# Reshaping a nanobody against ribosomal protein bS6

The starting design is a 124-residue nanobody, modelled against the strands of small ribosomal subunit protein bS6 from an unclassified Candidatus Omnitrophota bacterium.

Target sequence: MKTENYEAMFIIKPDLEAGEKKKAIDLISDAITKDGGSIKDSAEWGKHRLAYKIKRFNDGLYILTHFNMPKDKVDKIKKIYNLNENILKTLIIIDENVTPSPQKTI

Starting design: QVQLVESGGSLVQPGGSLRLSCAASGRTFSIQVMGWFRQAPGKEREFVAAILVRYGLPNYADSAKGRFTLSRDNTKNTVYLQMNSLKPDDTAVYYCAAKNSGSRQFGESDFDYWGQGTQVTVSS

A model of the two together, with the target as the first chain:
């Protein structure tokens, strides 16, 4: 199977306690790595207003992640994320930036 | 390489408004964050605002919140800093900055590319 580079914006509930926030972030990365992917970087961009209300929230915590993954596994992780109550929205696109990634810490 | 060119710096009276622009050229597809720093005489360069370019999501320093608005032009690799209710304390050289990383780290060393600066002076 061919792998591809992806960029994802994850929006999680903005009011999670630290433990639940960690679980949501860990689930995001674990779903990718368990199916043969690798995380290039992942960073919280912060809390921002949603374009429309999702699950009664007007705001969300935005997390930007870049990863590589087998193309045939992306639909599987989308389903995992859609079922998680704390993940409000997932946007995954092909990452067309093919230059070497900077090695910066989050 | 990426080059950043600022424009719009001027002399303005207290309470006035000014719009700065920054145009990026070169390998701009790799830029994930663009933003602004400023340096007043005798002070260190300080973060003002940054925007995650693809998603249009801005973050502001406390000194900028409520008065400054950072926006982007999706078609031209250009960001704008609209500065309202200007005060003498806003007097500084304003620098455009950009980085390839999407991290929310806004230290001077976290940015990869810098413009030459544009002077903003707020004085009666």
């Amino acid at each position: 199977m061919k792998t591809e580079n992806y960029e994802a914006m994850f929006i999680i509930k903005p009011d999670l306690e630290a433990g639940e926030k960690k679980k949501a972030i860990d689930l995001i990365s674990d779903a990718i790595t368990k199916d043969g992917g690798s995380i290039k970087d992942s960073a919280e961009w912060g809390k921002h207003r949603l374009a429309y209300k999702i699950k009664r929230f007007n705001d969300g915590l935005y997390i930007l992640t870049h990863f590589n993954m087998p193309k045939d596994k992306v639909d599987k992780i989308k389903k995992i994320y859609n079922l998680n109550e704390n993940i409000l929205k997932t946007l995954i696109i092909i990452d067309e930036n093919v230059t070497p990634s900077p090695q910066k810490t989050i | 390489q990426v080059q950043l060119v600022e424009s719009g710096g001027s002399l303005v009276q207290p309470g006035g408004s000014l719009r700065l622009s920054c145009a990026a050229s070169g390998r701009t597809f790799s830029i994930q964050v663009m933003g602004w720093f400023r340096q007043a005489p005798g002070k260190e360069r300080e973060f003002v605002a940054a925007i995650l370019v693809r998603y249009g999501l801005p973050n502001y320093a406390d000194s900028a919140k409520g008065r400054f608005t950072l926006s982007r032009d999706n078609t031209k690799n250009t960001v704008y800093l609209q500065m309202n209710s200007l005060k003498p304390d806003d007097t500084a050289v304003y620098y455009c900055a950009a980085k390839n990383s999407g991290s929310r780290q806004f230290g001077e060393s976290d940015f990869d590319y810098w413009g030459q600066g544009t002077q903003v002076t707020v004085s009666s």

Numbering is sequential along each chain, with no antibody scheme applied. The binder's three loops gather around the target's Trp45: Val33 from CDR1, Leu52, Leu57 and Asn59 from CDR2, and Arg104 and Phe106 from CDR3. Nearby, the binder's Arg54 and Tyr55 engage the target's Glu7. Every structure and binding effect here is predicted by computer, and none has been measured in a laboratory.

## Isoleucine in place of Phe29, lysine in place of Arg54

In CDR1, Phe29 grazes the target's Asn97, while Arg54 forms a salt bridge with Glu7 and rests against Ile93. The two mutations produce about the same predicted binding as the start, and are set aside. Ile29 sits closer against Asn97, and Lys54 keeps the salt bridge but loses Ile93. The retained charge may be what matters, or the effects may cancel.

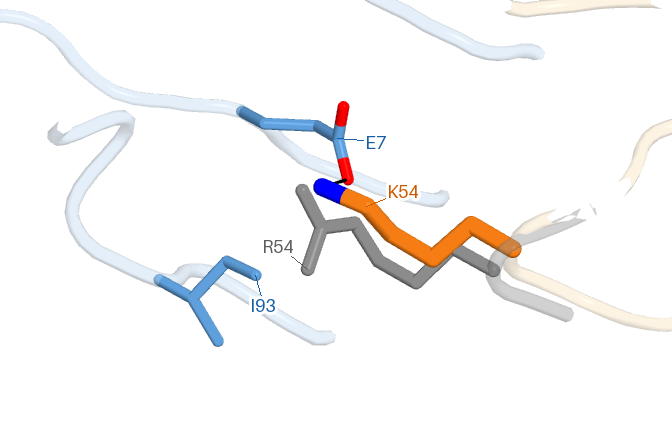
Lysine (orange) in place of Arg54 (gray), with the target's Glu7 and Ile93 (blue). Only one of the repeated predictions is pictured each time, with dashes for its possible hydrogen bonds; the text counts only contacts that most of the models share.

## Serine in place of Phe29, proline in place of Arg104

This design pairs another change at peripheral Phe29 with one at Arg104, which leans on the target's Trp45. The prediction is a probable improvement, making this the best design so far. Ser29 still only grazes Asn97, while Pro104 touches both Trp45 and Ala43. A compact ring may suit this nonpolar spot and steady CDR3, though neither mutation is tested alone.

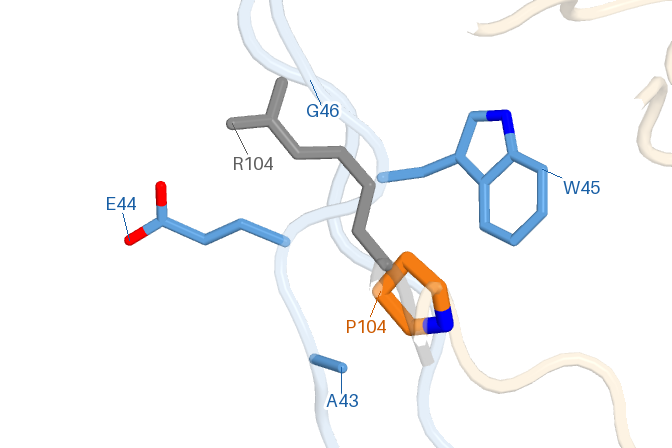
Proline in place of Arg104, with the target's Ala43, Glu44, Trp45 and Gly46.

## Isoleucine in place of Tyr55, serine in place of Asn59

Tyr55 hydrogen-bonds to the target's Glu7 and lies against Met9 and Leu64; Asn59 bonds to the Trp45 backbone. Replacing both seems highly unfavorable to predicted binding. Ile55 keeps only Met9, and Ser59 touches Trp45 without the bond. The lost hydrogen bonds likely outweigh gains elsewhere, including a salt bridge from Arg54 to the target's Asp95.

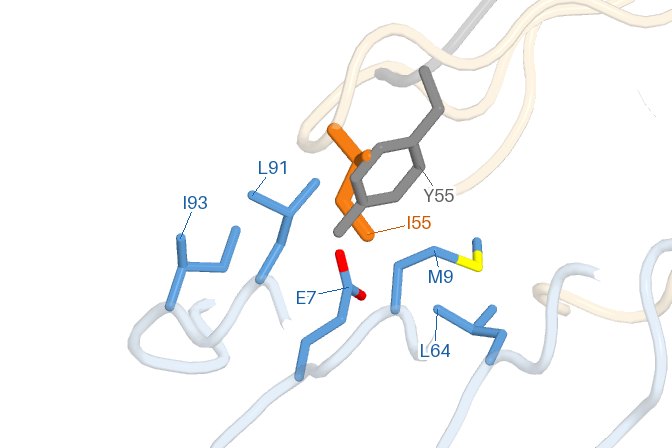
Isoleucine in place of Tyr55, with the target's Glu7, Met9, Leu64, Leu91 and Ile93.

## Phenylalanine in place of Tyr55

This mutation removes just the hydroxyl with which Tyr55 bonds to the target's Glu7. It is predicted to reduce affinity sharply. Phe55 keeps the ring's contacts and adds Leu91, so the missing hydrogen bond is the likely cause: a carboxylate tucked against a binder needs polar partners.

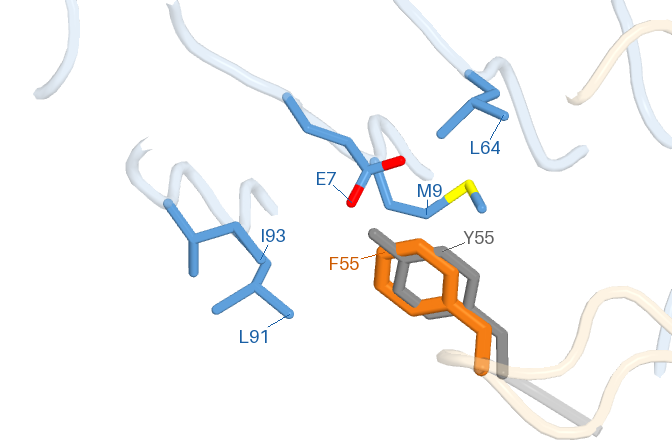
Phenylalanine in place of Tyr55, with the target's Glu7, Met9, Leu64, Leu91 and Ile93.

## Methionine in place of Leu57, leucine in place of Pro58

Leu57 nestles among the target's Trp45, His48 and Tyr62, with a backbone hydrogen bond to Trp45. Pro58 brushes Trp45 and His48. Against the best design so far, the pair gives much looser predicted binding. Met57 keeps the same neighbors and Leu58 skims His48, but positions 57 and 59 both lose their bonds to Trp45, suggesting that this stretch of CDR2 shifts.

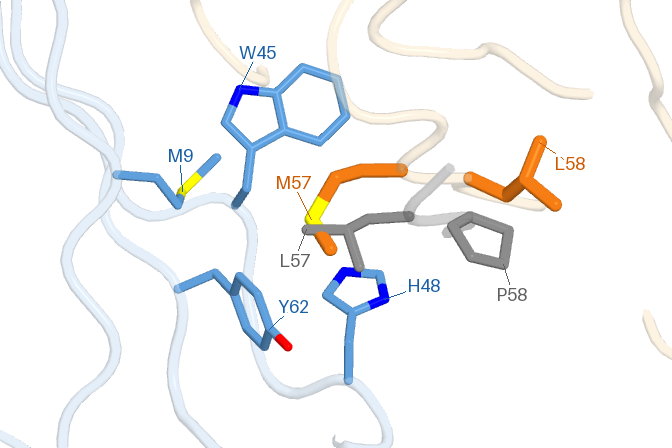
Methionine in place of Leu57 and leucine in place of Pro58, with the target's Met9, Trp45, His48 and Tyr62.

## Glutamine in place of Leu52

Leu52 fits against the target's Trp45 and Leu64. Glutamine here is a probable impairment in the model. It reaches both residues, but a polar amide is presumably a poorer match for their greasy surfaces. Leu57 also loses its backbone bond to Trp45, while Gly102 gains one.

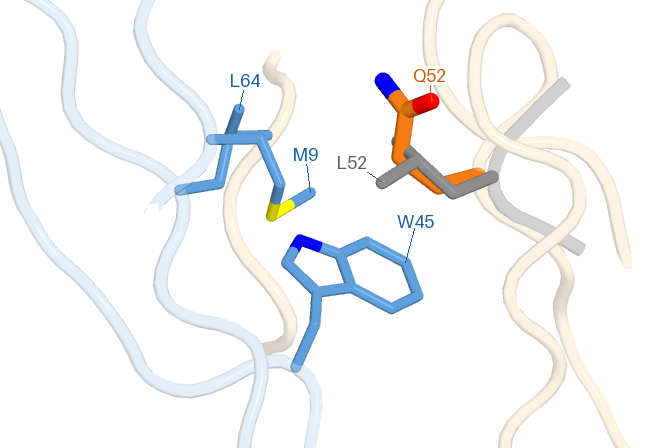
Glutamine in place of Leu52, with the target's Met9, Trp45 and Leu64.

## Isoleucine in place of Leu52

This mutation offers the same Trp45 and Leu64 surface an isomer of leucine. It appears strongly unfavorable to modelled binding. Ile52 keeps both contacts, yet Val33 parts from Trp45 and Tyr55 from Leu64. Branching next to the backbone may disturb the surrounding fit.

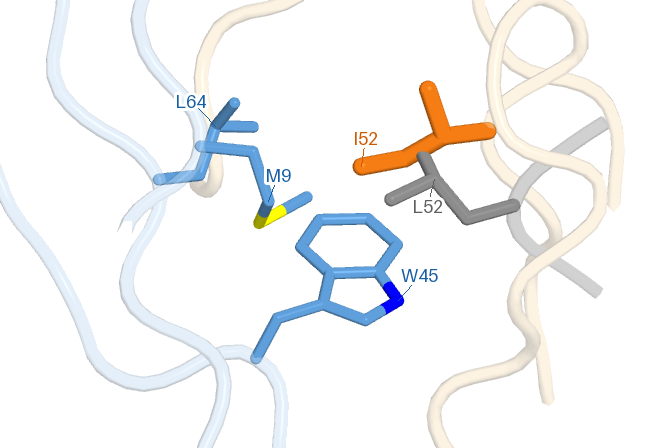
Isoleucine in place of Leu52, with the target's Met9, Trp45 and Leu64.

## Tryptophan in place of Leu52

Now a large aromatic takes leucine's place beside the target's Trp45 and Leu64. The computed effect is a steep drop in affinity. Trp52 reaches additionally to Glu7 and Met9, but Tyr55 loses its close fit against Glu7 and Leu64, and Leu57 loses its backbone bond. The extra bulk probably crowds its neighbors.

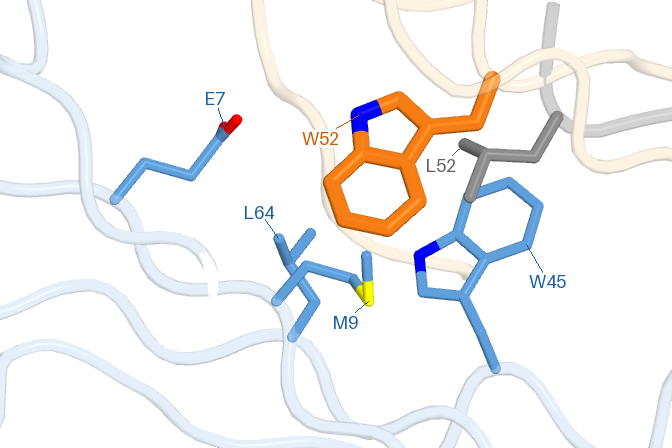
Tryptophan in place of Leu52, with the target's Glu7, Met9, Trp45 and Leu64.

## Serine in place of Asn100, proline in place of Gly102

In CDR3, Asn100 has no lasting contact with the target, and Gly102 only skims Trp45 and Leu64. These mutations produce tighter predicted binding and join the best design so far. Pro102 meets Leu64 and His66, and its backbone hydrogen-bonds to Trp45, although Leu57 and Asn59 lose their bonds there. Ser100 still makes no steady contact. Proline's added surface and rigidity are a plausible explanation, but its share is not isolated.

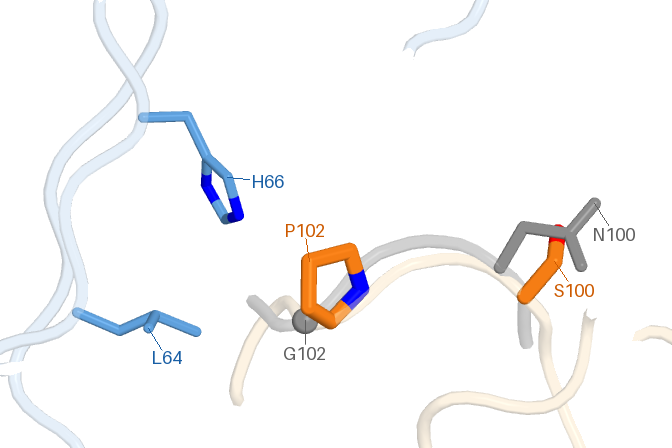
Proline in place of Gly102 and serine in place of Asn100, with the target's Leu64 and His66.

## Proline in place of Leu52

Leu52 still touches the target's Trp45 and Leu64 at this stage. Proline is a probable severe impairment, and the complex can no longer be modelled reliably. With no contacts to read, one guess is that it distorts the CDR2 backbone.

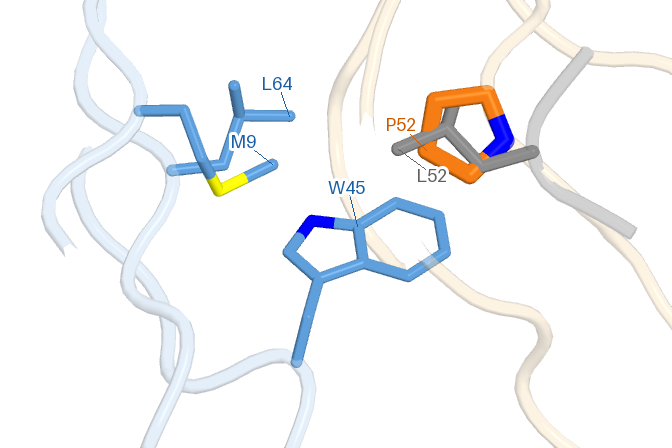
Proline in place of Leu52, with the target's Met9, Trp45 and Leu64.

## Tyrosine in place of Arg54, valine in place of Leu57

Arg54 pairs with the target's Glu7 and touches Ile93, while Leu57 now spans Met9, Trp45, His48 and Tyr62. Together the mutations seem unfavorable to predicted binding. Tyr54 finds no steady partner, and the shorter Val57 keeps only Trp45 and Tyr62. Either loss could be responsible, even with Asn59 regaining its bond to Trp45.

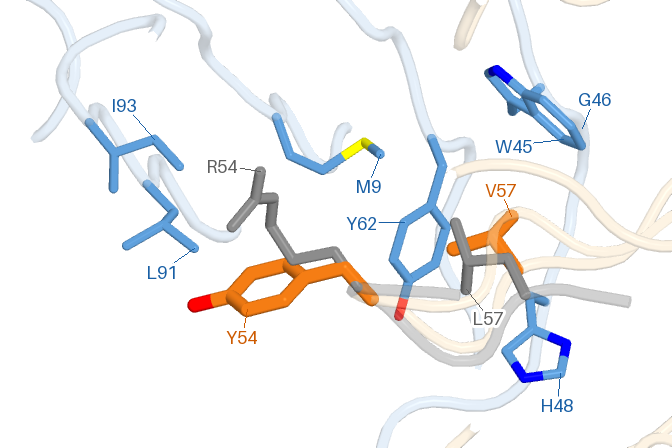
Tyrosine in place of Arg54 and valine in place of Leu57, with target residues including Trp45, His48, Tyr62 and Ile93.

## Leucine in place of Val33

Val33 is CDR1's contact with the target's Trp45. Lengthening it by one carbon is predicted to be strongly affinity-reducing. Leu33 still touches Trp45, and Leu57 and Asn59 recover their bonds to it, but Pro102 loses its own. A larger side chain may alter how the tryptophan sits between the loops.

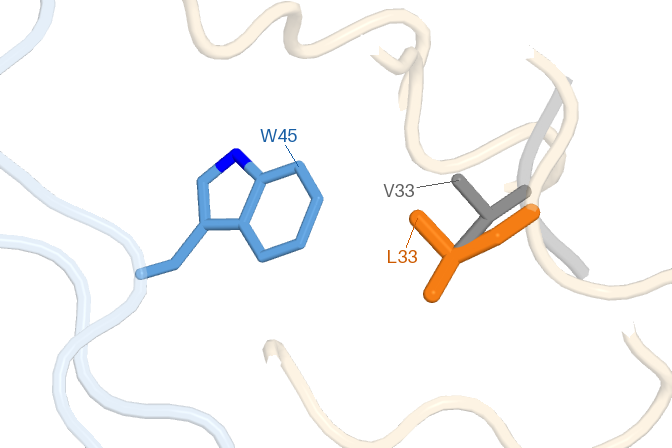
Leucine in place of Val33, with the target's Trp45.

## Threonine in place of Ser29, leucine in place of Pro102

Ser29 grazes the target's Asn97; Pro102 touches Leu64 and His66 and bonds to Trp45. The mutations give far looser modelled binding than the best design so far. Thr29 remains peripheral, and Leu102 keeps the side-chain contacts but loses the backbone bond. CDR2 again recovers its bonds to Trp45, which hints that they cannot make up for the one from position 102.

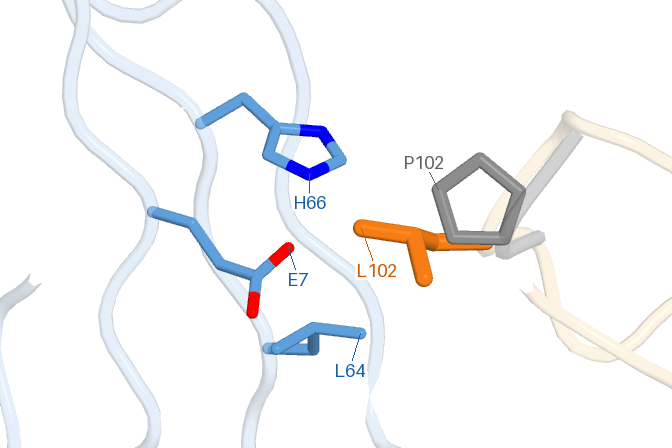
Leucine in place of Pro102, with the target's Glu7, Leu64 and His66.

## Tyrosine in place of Leu57

Leu57 lies among the target's Met9, Trp45, His48 and Tyr62. For tyrosine, the prediction is a large impairment. Tyr57 gains a hydrogen bond to Tyr62 but loses touch with Trp45, so leucine's shape probably matters more here than an added polar contact.

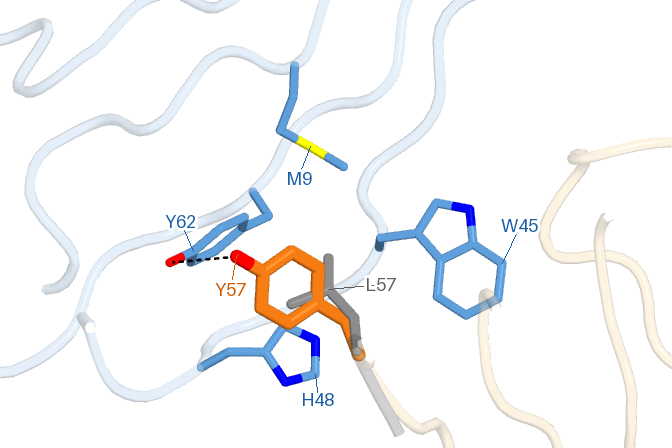
Tyrosine in place of Leu57, with the target's Met9, Trp45, His48 and Tyr62.

## Alanine in place of Pro58

Pro58 makes only glancing contact with the target's His48. Alanine appears favorable to predicted binding and is carried into the best design so far. Ala58 itself touches little, but its neighbor Asn59 now hydrogen-bonds to both His48 and the Trp45 backbone. Removing the ring without adding bulk may let Asn59 settle into position.

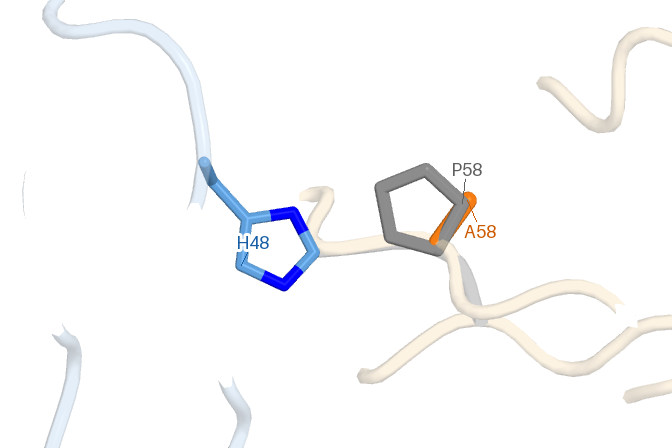
Alanine in place of Pro58, with the target's His48.

## Tryptophan in place of Val33, valine in place of Leu52

Both original residues touch the target's Trp45; one now grows as the other shrinks. The pair is computed to reduce affinity greatly, and no dependable binding pose emerges. Trading bulk between these positions apparently fails to preserve the fit.

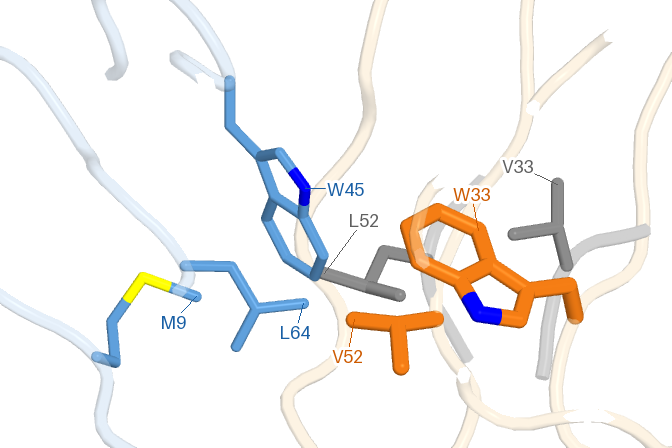
Tryptophan in place of Val33 and valine in place of Leu52, with the target's Met9, Trp45 and Leu64.

## Glutamate in place of Gln32, phenylalanine in place of Leu52

Gln32 in CDR1 brushes the target's Glu7, and Leu52 rests against Trp45. These mutations produce much looser predicted binding. Glu32 hydrogen-bonds to Asn97 and Phe52 adds Met9 and Leu64, but Tyr55 loses Leu64. Crowding is plausible, as with tryptophan at 52, and so is repulsion between Glu32 and Glu7.

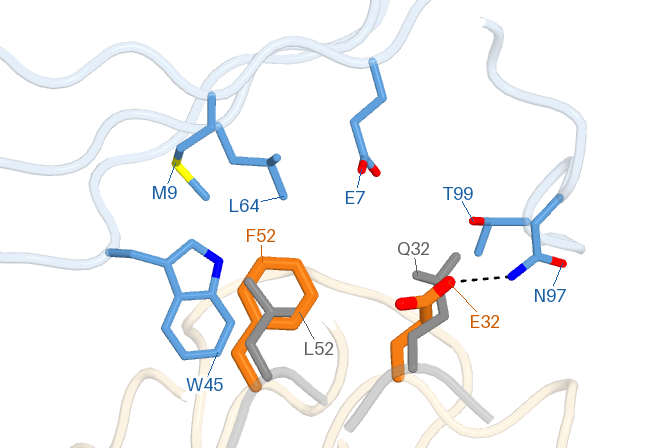
Glutamate in place of Gln32 and phenylalanine in place of Leu52, with target residues including Glu7, Met9, Trp45, Leu64 and Asn97.

## Tyrosine in place of Pro104

Pro104 sits against the target's Ala43 and Trp45. Tyrosine is a probable major impairment in the model. It keeps Trp45 but loses Ala43, and Asn59 loses its bond to the Trp45 backbone. This supports the idea that a compact residue suits the spot.

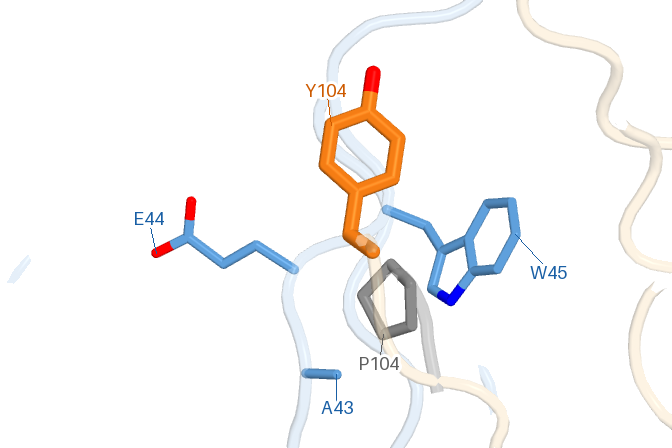
Tyrosine in place of Pro104, with the target's Ala43, Glu44 and Trp45.

## What this target wants from a binder

The best design overall carries Ser29, Ala58, Ser100, Pro102 and Pro104. It is predicted to bind far better than the start, with a confidently modelled interface.

Final design: QVQLVESGGSLVQPGGSLRLSCAASGRTSSIQVMGWFRQAPGKEREFVAAILVRYGLANYADSAKGRFTLSRDNTKNTVYLQMNSLKPDDTAVYYCAAKSSPSPQFGESDFDYWGQGTQVTVSS

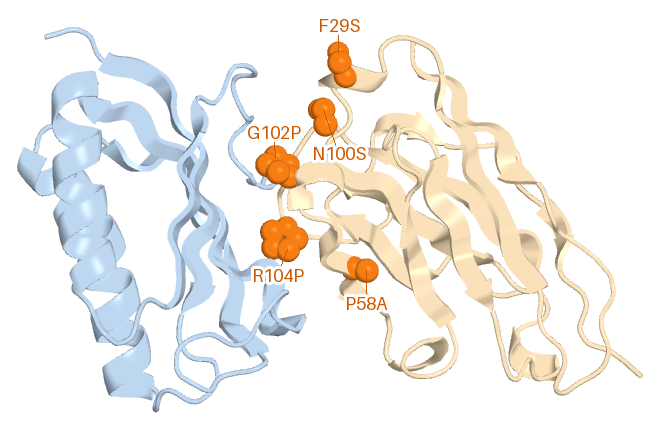
The final complex, with the target in pale blue, the binder in pale orange and the changed side chains as orange spheres.

The predictions favor a snug, mostly nonpolar collar around the target's Trp45, built from the binder's Val33, Leu52, Leu57, Pro104 and Phe106, the last never varied. They favor prolines in CDR3, with Pro102 covering Leu64 and His66 while its backbone bonds to Trp45. The target's Glu7 appears to want Tyr55's hydroxyl and a positive charge at 54. Alanine at 58 is preferred, probably because it helps Asn59 bond to Trp45 and His48. Positions 29 and 100 contribute little direct contact.

The models argue against dropping Glu7's polar partners, adding bulk at 33, 52, 57 or 104, and replacing Leu52 even with its isomer. On this surface, extra contacts from one side chain seem a poor trade when they displace its neighbors.